# Mutating a nanobody against a BlaI/MecI/CopY family regulator

A phenylalanine on a β-strand sits in the middle of the site considered here, flanked by charged side chains and short loops. It belongs to the target, a BlaI/MecI/CopY family transcriptional regulator from Bacteroidaceae, of which the sequence below may be a single domain. The binder was a nanobody of 121 residues. All structures and outcomes described here were computed from models of the interface, and none was measured.

Target sequence: MRPLTEREEEVMNFFWESGALSVRDVVTLHDEPRPSRTTVATFVKFLEQKGYLDHKAESTGFIYFPIIEREDYCGQNLKSVIRRYFDNS

Starting nanobody: QVQLVESGGGLVQAGGSLRLSCAASGFTISPNYTWWYRQAPGKEREWVAAISSSGRLIWYADSVKGRFTISRDNAKNTVYLQMNSLKPEDTAVYYCNVHRRLSLGGSEEYWGQGTQVTVSA

Modelled complex:
């Protein structure tokens, strides 16, 4: 599982905290100044392509939800850091 | 054959409780996200609760937070919705939904037939 960029992690945290969200919901959850809807849609698409999110069709559009949990993402990154540390020591 | 069967609906007075069940057959429910939706007469179907494949991610619509609890029993291949402090506005047909990712990419949605919940004032 490839680690996320800082910006991708920021977007994923909205999903880990709030669950199912549309692109508009993610925009609304940002502090001012808010990113454009197009910018958020791009990151949501990247996260879906990387396998962190999936979507469902609703009457008003797509909602997205996390399929990689924060605990699993953090655990994998921690294992990587621990492995590198012990291997280098 | 894939099938989801909801049960446990009924008539209850405001302030009461009901426990809904969603039993799956033809597939294993646990590696999939399971959602509870509801649809009141004349309204769009809306999700109210979800539980992740591991059971560690659980979330609720704001309208039901603190009153509803989703859980699962993997041995029985069943997901539950405990509904407490019911209000007349909770009256709806409740549907179980499973979002299943396919090995070749994409996903499938499975729906039960629904169970009626009616909350009288």
């Amino acid at each position: 599982m490839r680690p996320l960029t800082e910006r991708e992690e920021e977007v994923m945290n909205f999903f880990w905290e709030s669950g199912a969200l549309s692109v508009r919901d993610v925009v609304t959850l940002h502090d001012e100044p808010r990113p454009s809807r197009t910018t958020v849609a791009t990151f949501v698409k990247f996260l879906e392509q990387k396998g962190y999110l999936d979507h469902k069709a609703e009457s008003t559009g797509f909602i997205y939800f996390p399929i990689i949990e924060r605990e699993d993402y953090c655990g994998q990154n921690l294992k990587s850091v621990i492995r590198r540390y012990f291997d280098n020591s | 054959q894939v099938q989801l069967v909801e049960s446990g609906g009924g008539l209850v007075q405001a302030g009461g409780s009901l426990r809904l069940s969603c039993a799956a057959s033809g597939f294993t429910i646990s590696p999939n996200y399971t959602w509870w939706y509801r649809q009141a007469p004349g309204k769009e179907r809306e999700w109210v609760a979800a539980i992740s494949s591991s059971g560690r991610l659980i979330w609720y619509a704001d309208s039901v937070k603190g009153r509803f609890t989703i859980s699962r029993d993997n041995a029985k291949n069943t997901v539950y919705l405990q509904m407490n402090s019911l209000k007349p506005e909770d009256t709806a047909v409740y549907y179980c939904n499973v979002h299943r990712r396919l090995s070749l990419g994409g996903s499938e949605e499975y729906w039960g037939q629904g169970t009626q919940v009616t909350v009288s004032a």

Numbering runs sequentially along each chain, without an antibody scheme, and every mutation was in the binder. In the starting model, binder residues Y33, W35, W59 and H99 surrounded that phenylalanine, F65. On one side, the binder's CDR3 loop met target strand residues D54 and K56. On the other, CDR2 met target loop residue E69. Each variant was built from the running best, initially the starting nanobody, and compared with it.

## Variant 1: S52A

Judged against the running best, the S52A variant's predicted hold on the target was neither firmer nor looser. Binder S52, in CDR2, had formed a hydrogen bond to target E69, whereas alanine only grazed that residue. The hydroxyl was apparently dispensable, perhaps because binder S54 and R56 also engaged the glutamate. Serine was retained.

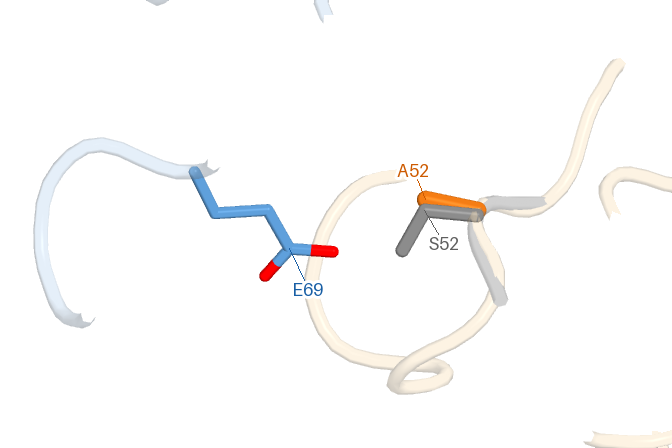
Binder mutation S52A beside target E69, with the old side chain in gray, the new one in orange and the target in blue. Only one of the repeated predictions is pictured each time, with dashes for its possible hydrogen bonds; the text counts only contacts that most of the models share.

## Variant 2: W59H, H99K and E109G

This variant's affinity probably sank far below the running best, and no reliable complex was modelled. Binder W59 had rested on target G19, F65 and P66, H99 had hydrogen-bonded to target D54, and E109 had paired with target K56. The mutations shrank an aromatic surface, brought a positive charge near the target lysine and removed its acidic partner. Any of these could have been responsible, and none was kept.

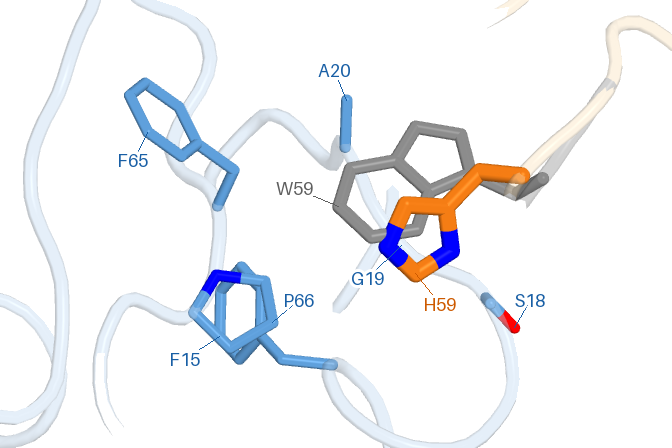
W59H, laid onto the earlier design's pose, near target G19, A20, F65 and P66.

## Variant 3: S52K

S52K, compared with the running best, was predicted to enhance affinity. Where serine had offered a hydrogen bond to target E69, lysine lay against the glutamate, formed a salt bridge with it and hydrogen-bonded to the backbone of target I67. A long, positively charged side chain evidently suited this acidic loop. The variant became the running best.

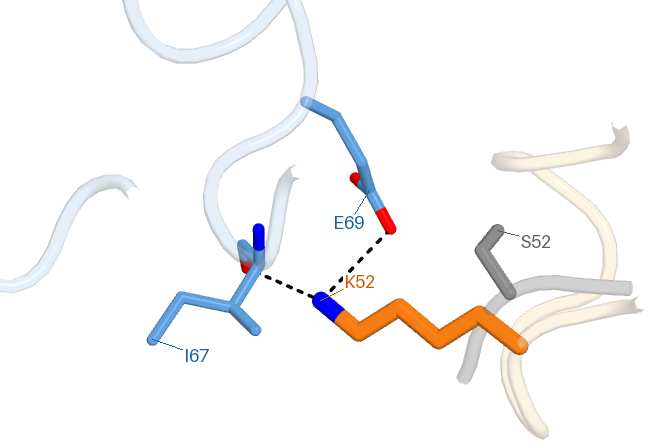
S52K with target I67 and E69.

## Variant 4: L57Y, N97L and R101G

Together, L57Y, N97L and R101G likely meant much worse binding, with no dependable pose. Binder L57 had packed against target P66 and E69, N97 had hydrogen-bonded to target K56, and R101 had formed a salt bridge with target D54. Leucine and glycine cannot supply those polar side-chain interactions, and tyrosine needs more room than leucine. The effects could not be separated, and all were discarded.

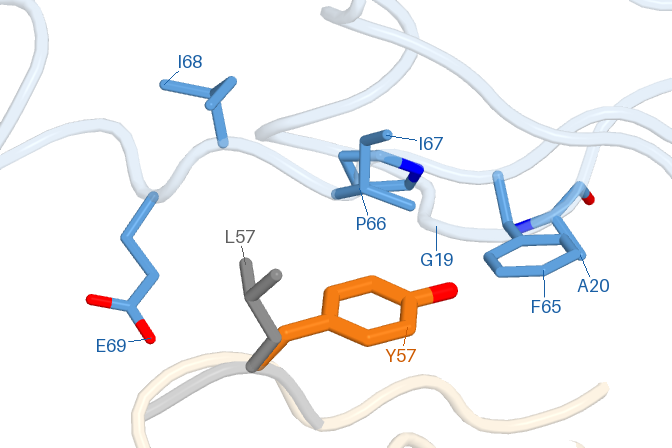
L57Y, laid onto the earlier design's pose, near target F65, P66, I67 and E69.

## Variant 5: E109Q

Checked in silico, E109Q looked like a large downgrade, and its placement on the target was uncertain. Binder E109, in CDR3, had formed a salt bridge with target K56. Glutamine has nearly the same shape but no charge, so the ion pair appeared to matter in this sequence context. Glutamate stayed in the running best.

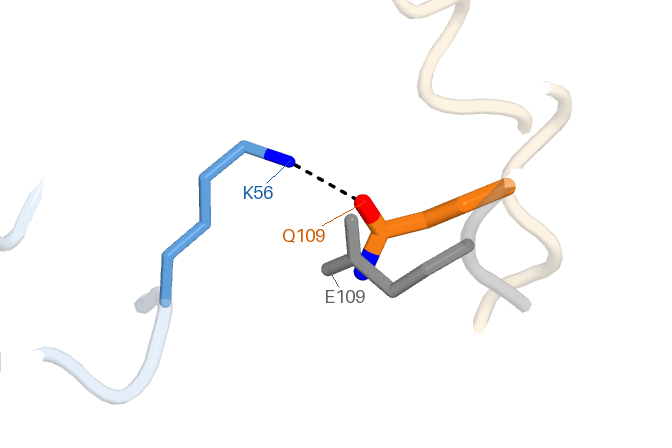
E109Q with target K56.

## Variant 6: Y33P

The Y33P variant's modelled hold was far looser than that of the running best, and no convincing complex emerged. Binder Y33, in CDR1, had packed against target F65 and I67. Proline removes the aromatic ring and constrains the backbone, either of which might have disrupted this contact. The mutation was dropped.

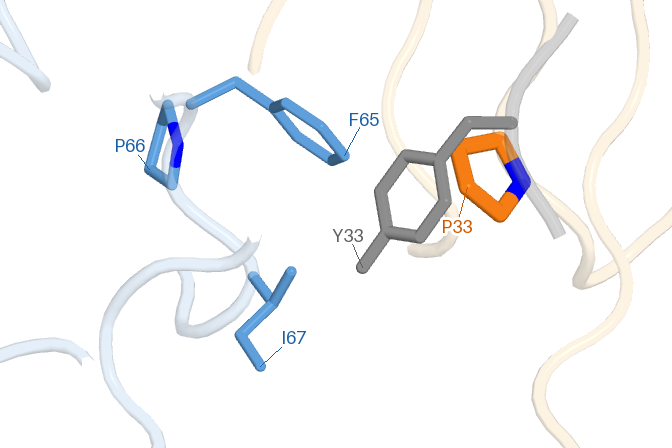
Y33P, laid onto the earlier design's pose, beside target F65, P66 and I67.

## Variant 7: Y33R

With Y33R, affinity probably fell far below the running best, again without a trustworthy pose. Arginine is long and lacks proline's backbone constraint, but it replaced a flat ring with a flexible, charged group beside nonpolar target F65 and I67. The two results together suggested that the ring itself mattered, and tyrosine remained.

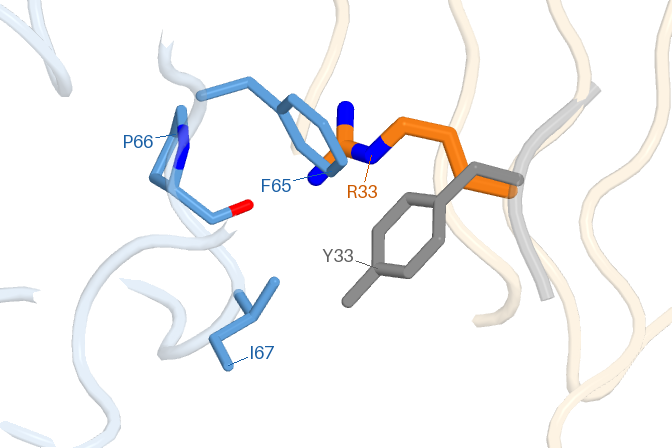
Y33R, laid onto the earlier design's pose, beside target F65, P66 and I67.

## Variant 8: Y33R, W59S and R101I

This combination was predicted to reduce affinity sharply, and it could not be positioned reliably. W59S removed the ring covering target G19, A20, F65 and P66, while R101I removed the charge that paired with target D54. Because Y33R alone had already caused a large predicted loss, little could be learned about its companions. None was carried forward.

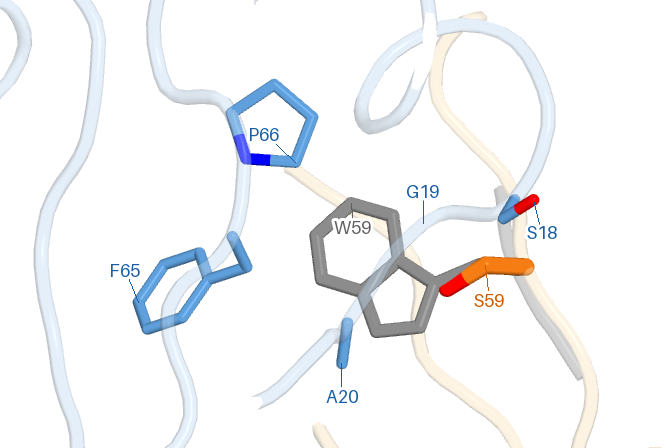
W59S, laid onto the earlier design's pose, near target G19, A20, F65 and P66.

## Variant 9: Y33W

Y33W likely left binding about the same. Tryptophan still packed on target F65 and traded the contact with target I67 for a hydrogen bond to the backbone of target P66. Elsewhere, binder Y37 stopped packing against target K56. The position thus seemed to accept a different aromatic ring, but with no clear gain, tyrosine was kept.

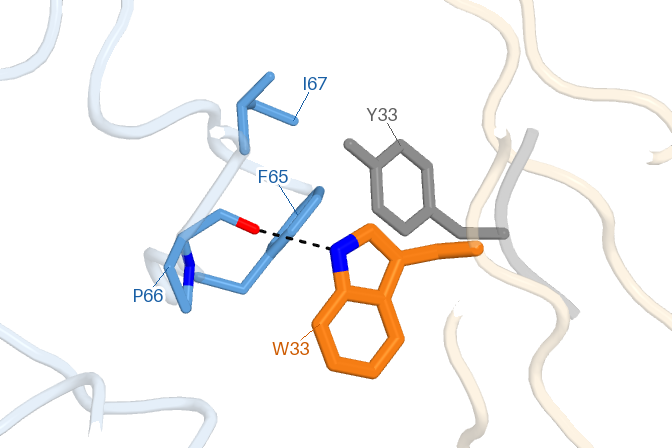
Y33W with target F65, P66 and I67.

## Variant 10: R56D

In the calculations, R56D looked like a downgrade. Binder R56, in CDR2, had formed salt bridges with target E69 and D72, whereas aspartate scarcely reached E69. Binder K52 also lost its bonds to target I67 and E69. A negative charge beside this acidic patch probably disturbed the neighbouring contacts as well as its own, and arginine stayed.

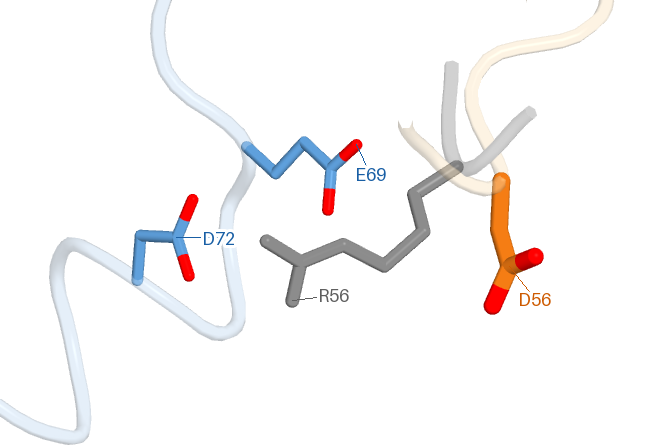
R56D with target E69 and D72.

## Variant 11: G55S, H99F and E109Q

Judged against the running best, this variant's predicted hold was firmer, and it became the new running best. Binder position 55 made no lasting target contact as either glycine or serine. H99F gave up the hydrogen bond to target D54 but packed against target K56 as well as F65. Binder Q109 only brushed target K56 and A57.

The surrounding contacts shifted too. Binder Y37 gained a hydrogen bond to target K56, and R101 gained one to the backbone of target H55. Binder K52 lost its salt bridge and backbone hydrogen bond, and S54 its bond to target E69. E109Q had been very damaging alone in the predictions, so its effect evidently depended on context. Packing against the lysine's hydrocarbon stem may have compensated for the lost ion pair, but this comparison could credit no single mutation.

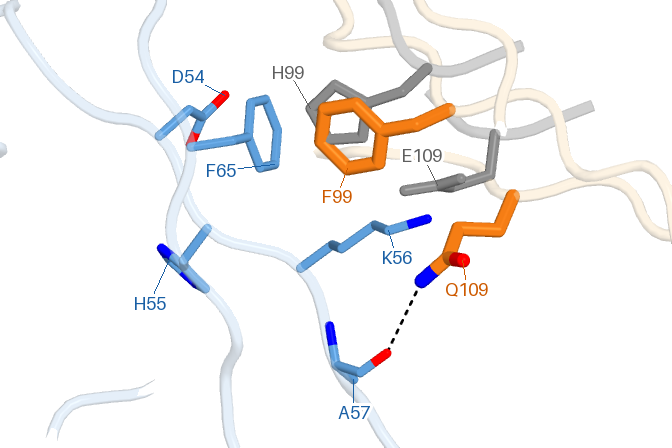
H99F and E109Q with target D54, H55, K56, A57 and F65.

## Variant 12: L57I

The L57I variant's affinity probably sank far below the running best, and no credible pose was found. Binder L57, in CDR2, had packed on target I67 and E69. Isoleucine is the same size and similarly hydrophobic, but it branches closer to the backbone, so the loss pointed to a requirement for shape. Leucine was retained.

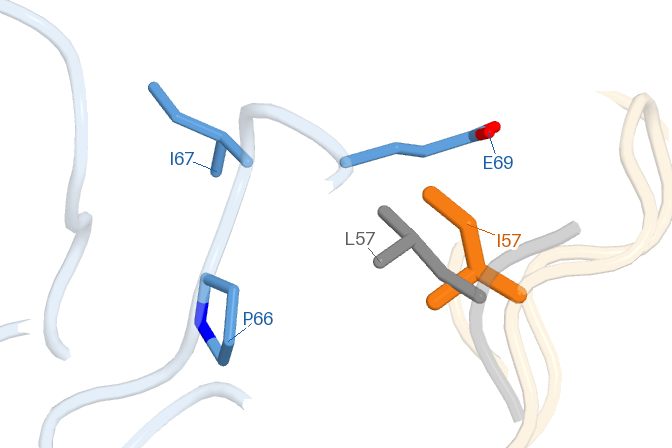
L57I, laid onto the earlier design's pose, beside target P66, I67 and E69.

## Variant 13: S30D

S30D, compared with the running best, was predicted to enhance affinity, and it was carried forward. Neither serine nor aspartate at this CDR1 position made steady contact with the target. Elsewhere, binder W59 gained packing on target W16 and binder F99 on target D54 and H55, while binder Y33 lost contact with target I67. The effect was presumably indirect, and the contacts did not reveal its cause.

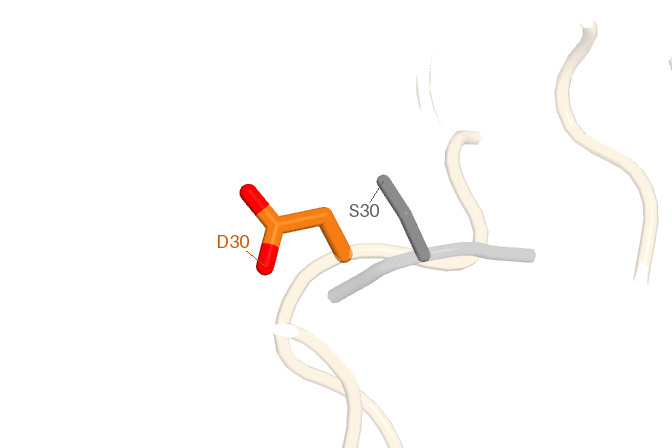
S30D, with no target residue close enough to be drawn.

## Variant 14: Y33R, L57D and R101Y

In short, these mutations likely made binding much worse, leaving no well-defined complex. Y33R again removed the ring from target F65. L57D put an acid where leucine had packed on target P66, I67 and E69, and R101Y removed the positive partner of target D54. Each change was plausibly harmful, and all were set aside.

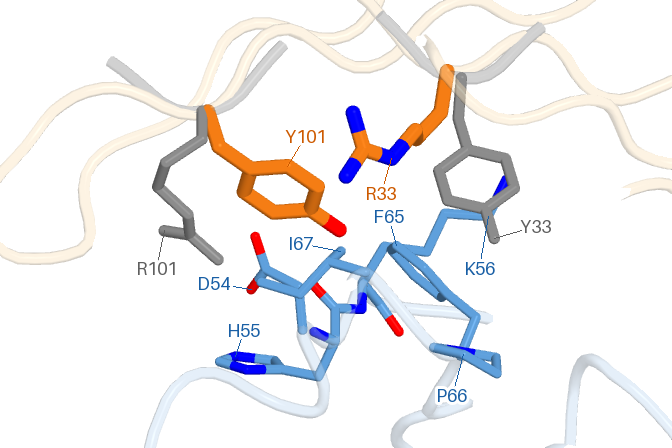
R101Y and Y33R, laid onto the earlier design's pose, near target D54, F65, P66 and I67.

## Variant 15: F99L

Examined computationally, F99L looked like a step down. Binder F99 had packed across target D54, H55, K56 and F65, all of which leucine touched only lightly. Binder R56 also lost its salt bridge with target E69. Hydrophobicity alone seemed insufficient without the breadth of a ring, so phenylalanine stayed.

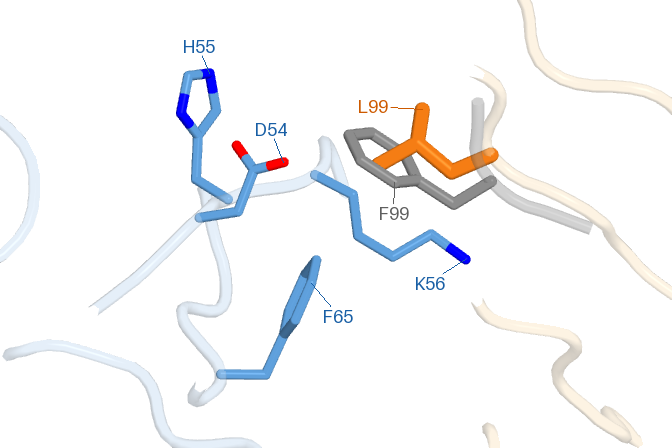
F99L with target D54, H55, K56 and F65.

## Variant 16: R56P, L57I and F99Y

This variant's modelled hold was far looser than that of the running best, and it adopted a different pose. Binder P56 lost arginine's grip on target E69, and I57 lay against target S18 and G19 instead of P66, I67 and E69. Binder Y99 hydrogen-bonded to target D54 and K56 while still packing on F65. Those bonds belonged to a rearranged complex, so tyrosine's own merit remained unknown. Nothing was kept.

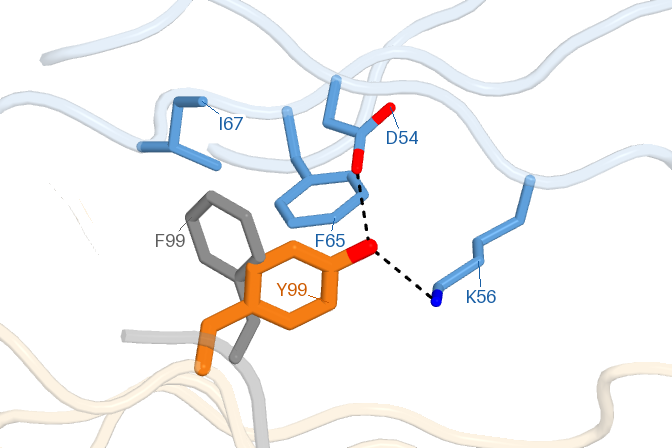
F99Y, with the old binder laid onto the new pose, near target D54, K56, F65 and I67.

## Variant 17: L57I

With D30 now in the binder, L57I probably still lowered affinity far below the running best. This time a pose was available, in which isoleucine kept contact with target E69 but lost P66 and I67. Binder E44 lost a hydrogen bond to target S59, the backbone of binder R56 lost one to target E69, and binder W59 left target W16. This supported the inference that leucine's shape helped seat CDR2, and leucine remained.

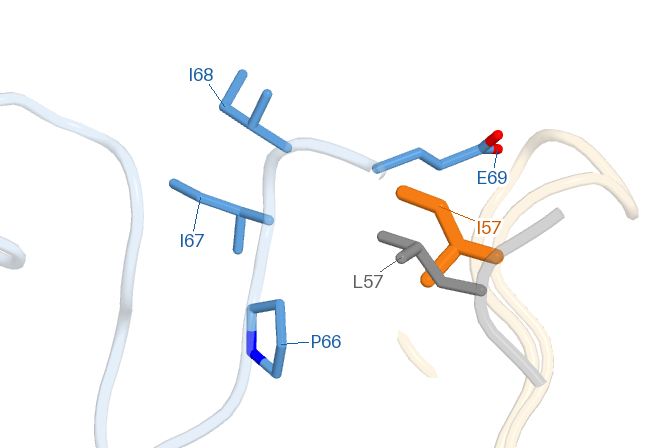
L57I with target P66, I67, I68 and E69.

## Variant 18: F99H

F99H, which restored the original residue, was predicted to reduce affinity. Histidine regained the hydrogen bond to target D54 and packed on target K56 and F65, but no longer on D54 or H55. Binder W59 and R101 gained packing on target S18 and D54, respectively, while binder Q109 lost its hydrogen bond to the backbone of target A57. In this background, broad nonpolar coverage appeared to be worth more than the polar bond, and phenylalanine was kept.

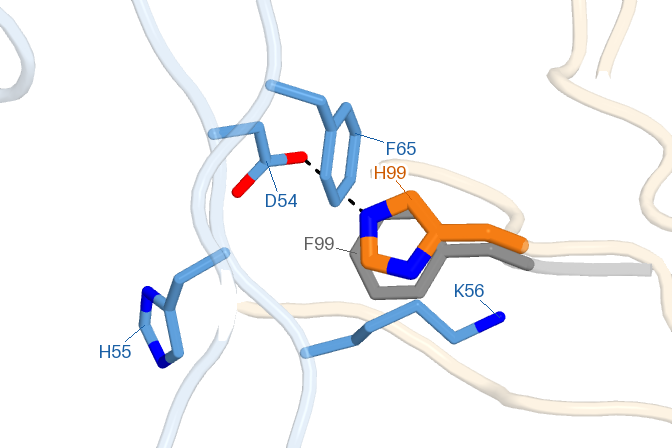
F99H with target D54, H55, K56 and F65.

## The final design

The best design overall was variant 13, which carried S30D, S52K, G55S, H99F and E109Q. It was predicted to bind far better than the starting nanobody, and its interface was modelled with confidence.

Final sequence: QVQLVESGGGLVQAGGSLRLSCAASGFTIDPNYTWWYRQAPGKEREWVAAIKSSSRLIWYADSVKGRFTISRDNAKNTVYLQMNSLKPEDTAVYYCNVFRRLSLGGSEQYWGQGTQVTVSA

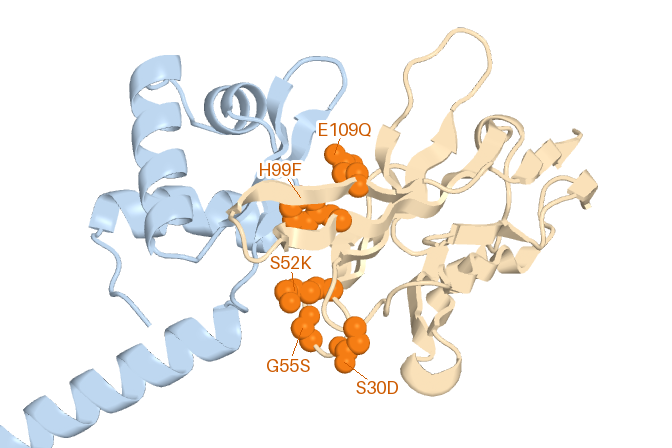
The whole final complex, with the target in pale blue, the binder in pale orange and the side chains that differ from the start as orange spheres.

## What this target wants from a binder

The predictions favored aromatic rings around target F65. Binder position 33 accepted tyrosine or tryptophan, and position 99 did better with phenylalanine than with leucine or histidine. Binder W35, W47 and W59 covered the adjoining surface, including target W16, G19 and A20, although none was tested alone.

Along the target loop from I67 to E69, the models favored leucine at binder position 57, arginine at 56 and lysine at 52, though that lysine ended up only packing on target I67. On the target's strand, binder R101 paired with D54, while binder Y37 and N97 hydrogen-bonded to K56; their individual importance was not established. Binder D30 helped without a direct contact, and the contribution of S55 was never isolated.

The predictions argued against proline or arginine at binder position 33, an acid at 56 and isoleucine at 57. They also warned against neutralizing binder E109 on its own, since glutamine was tolerated there only in designs that also carried other changes.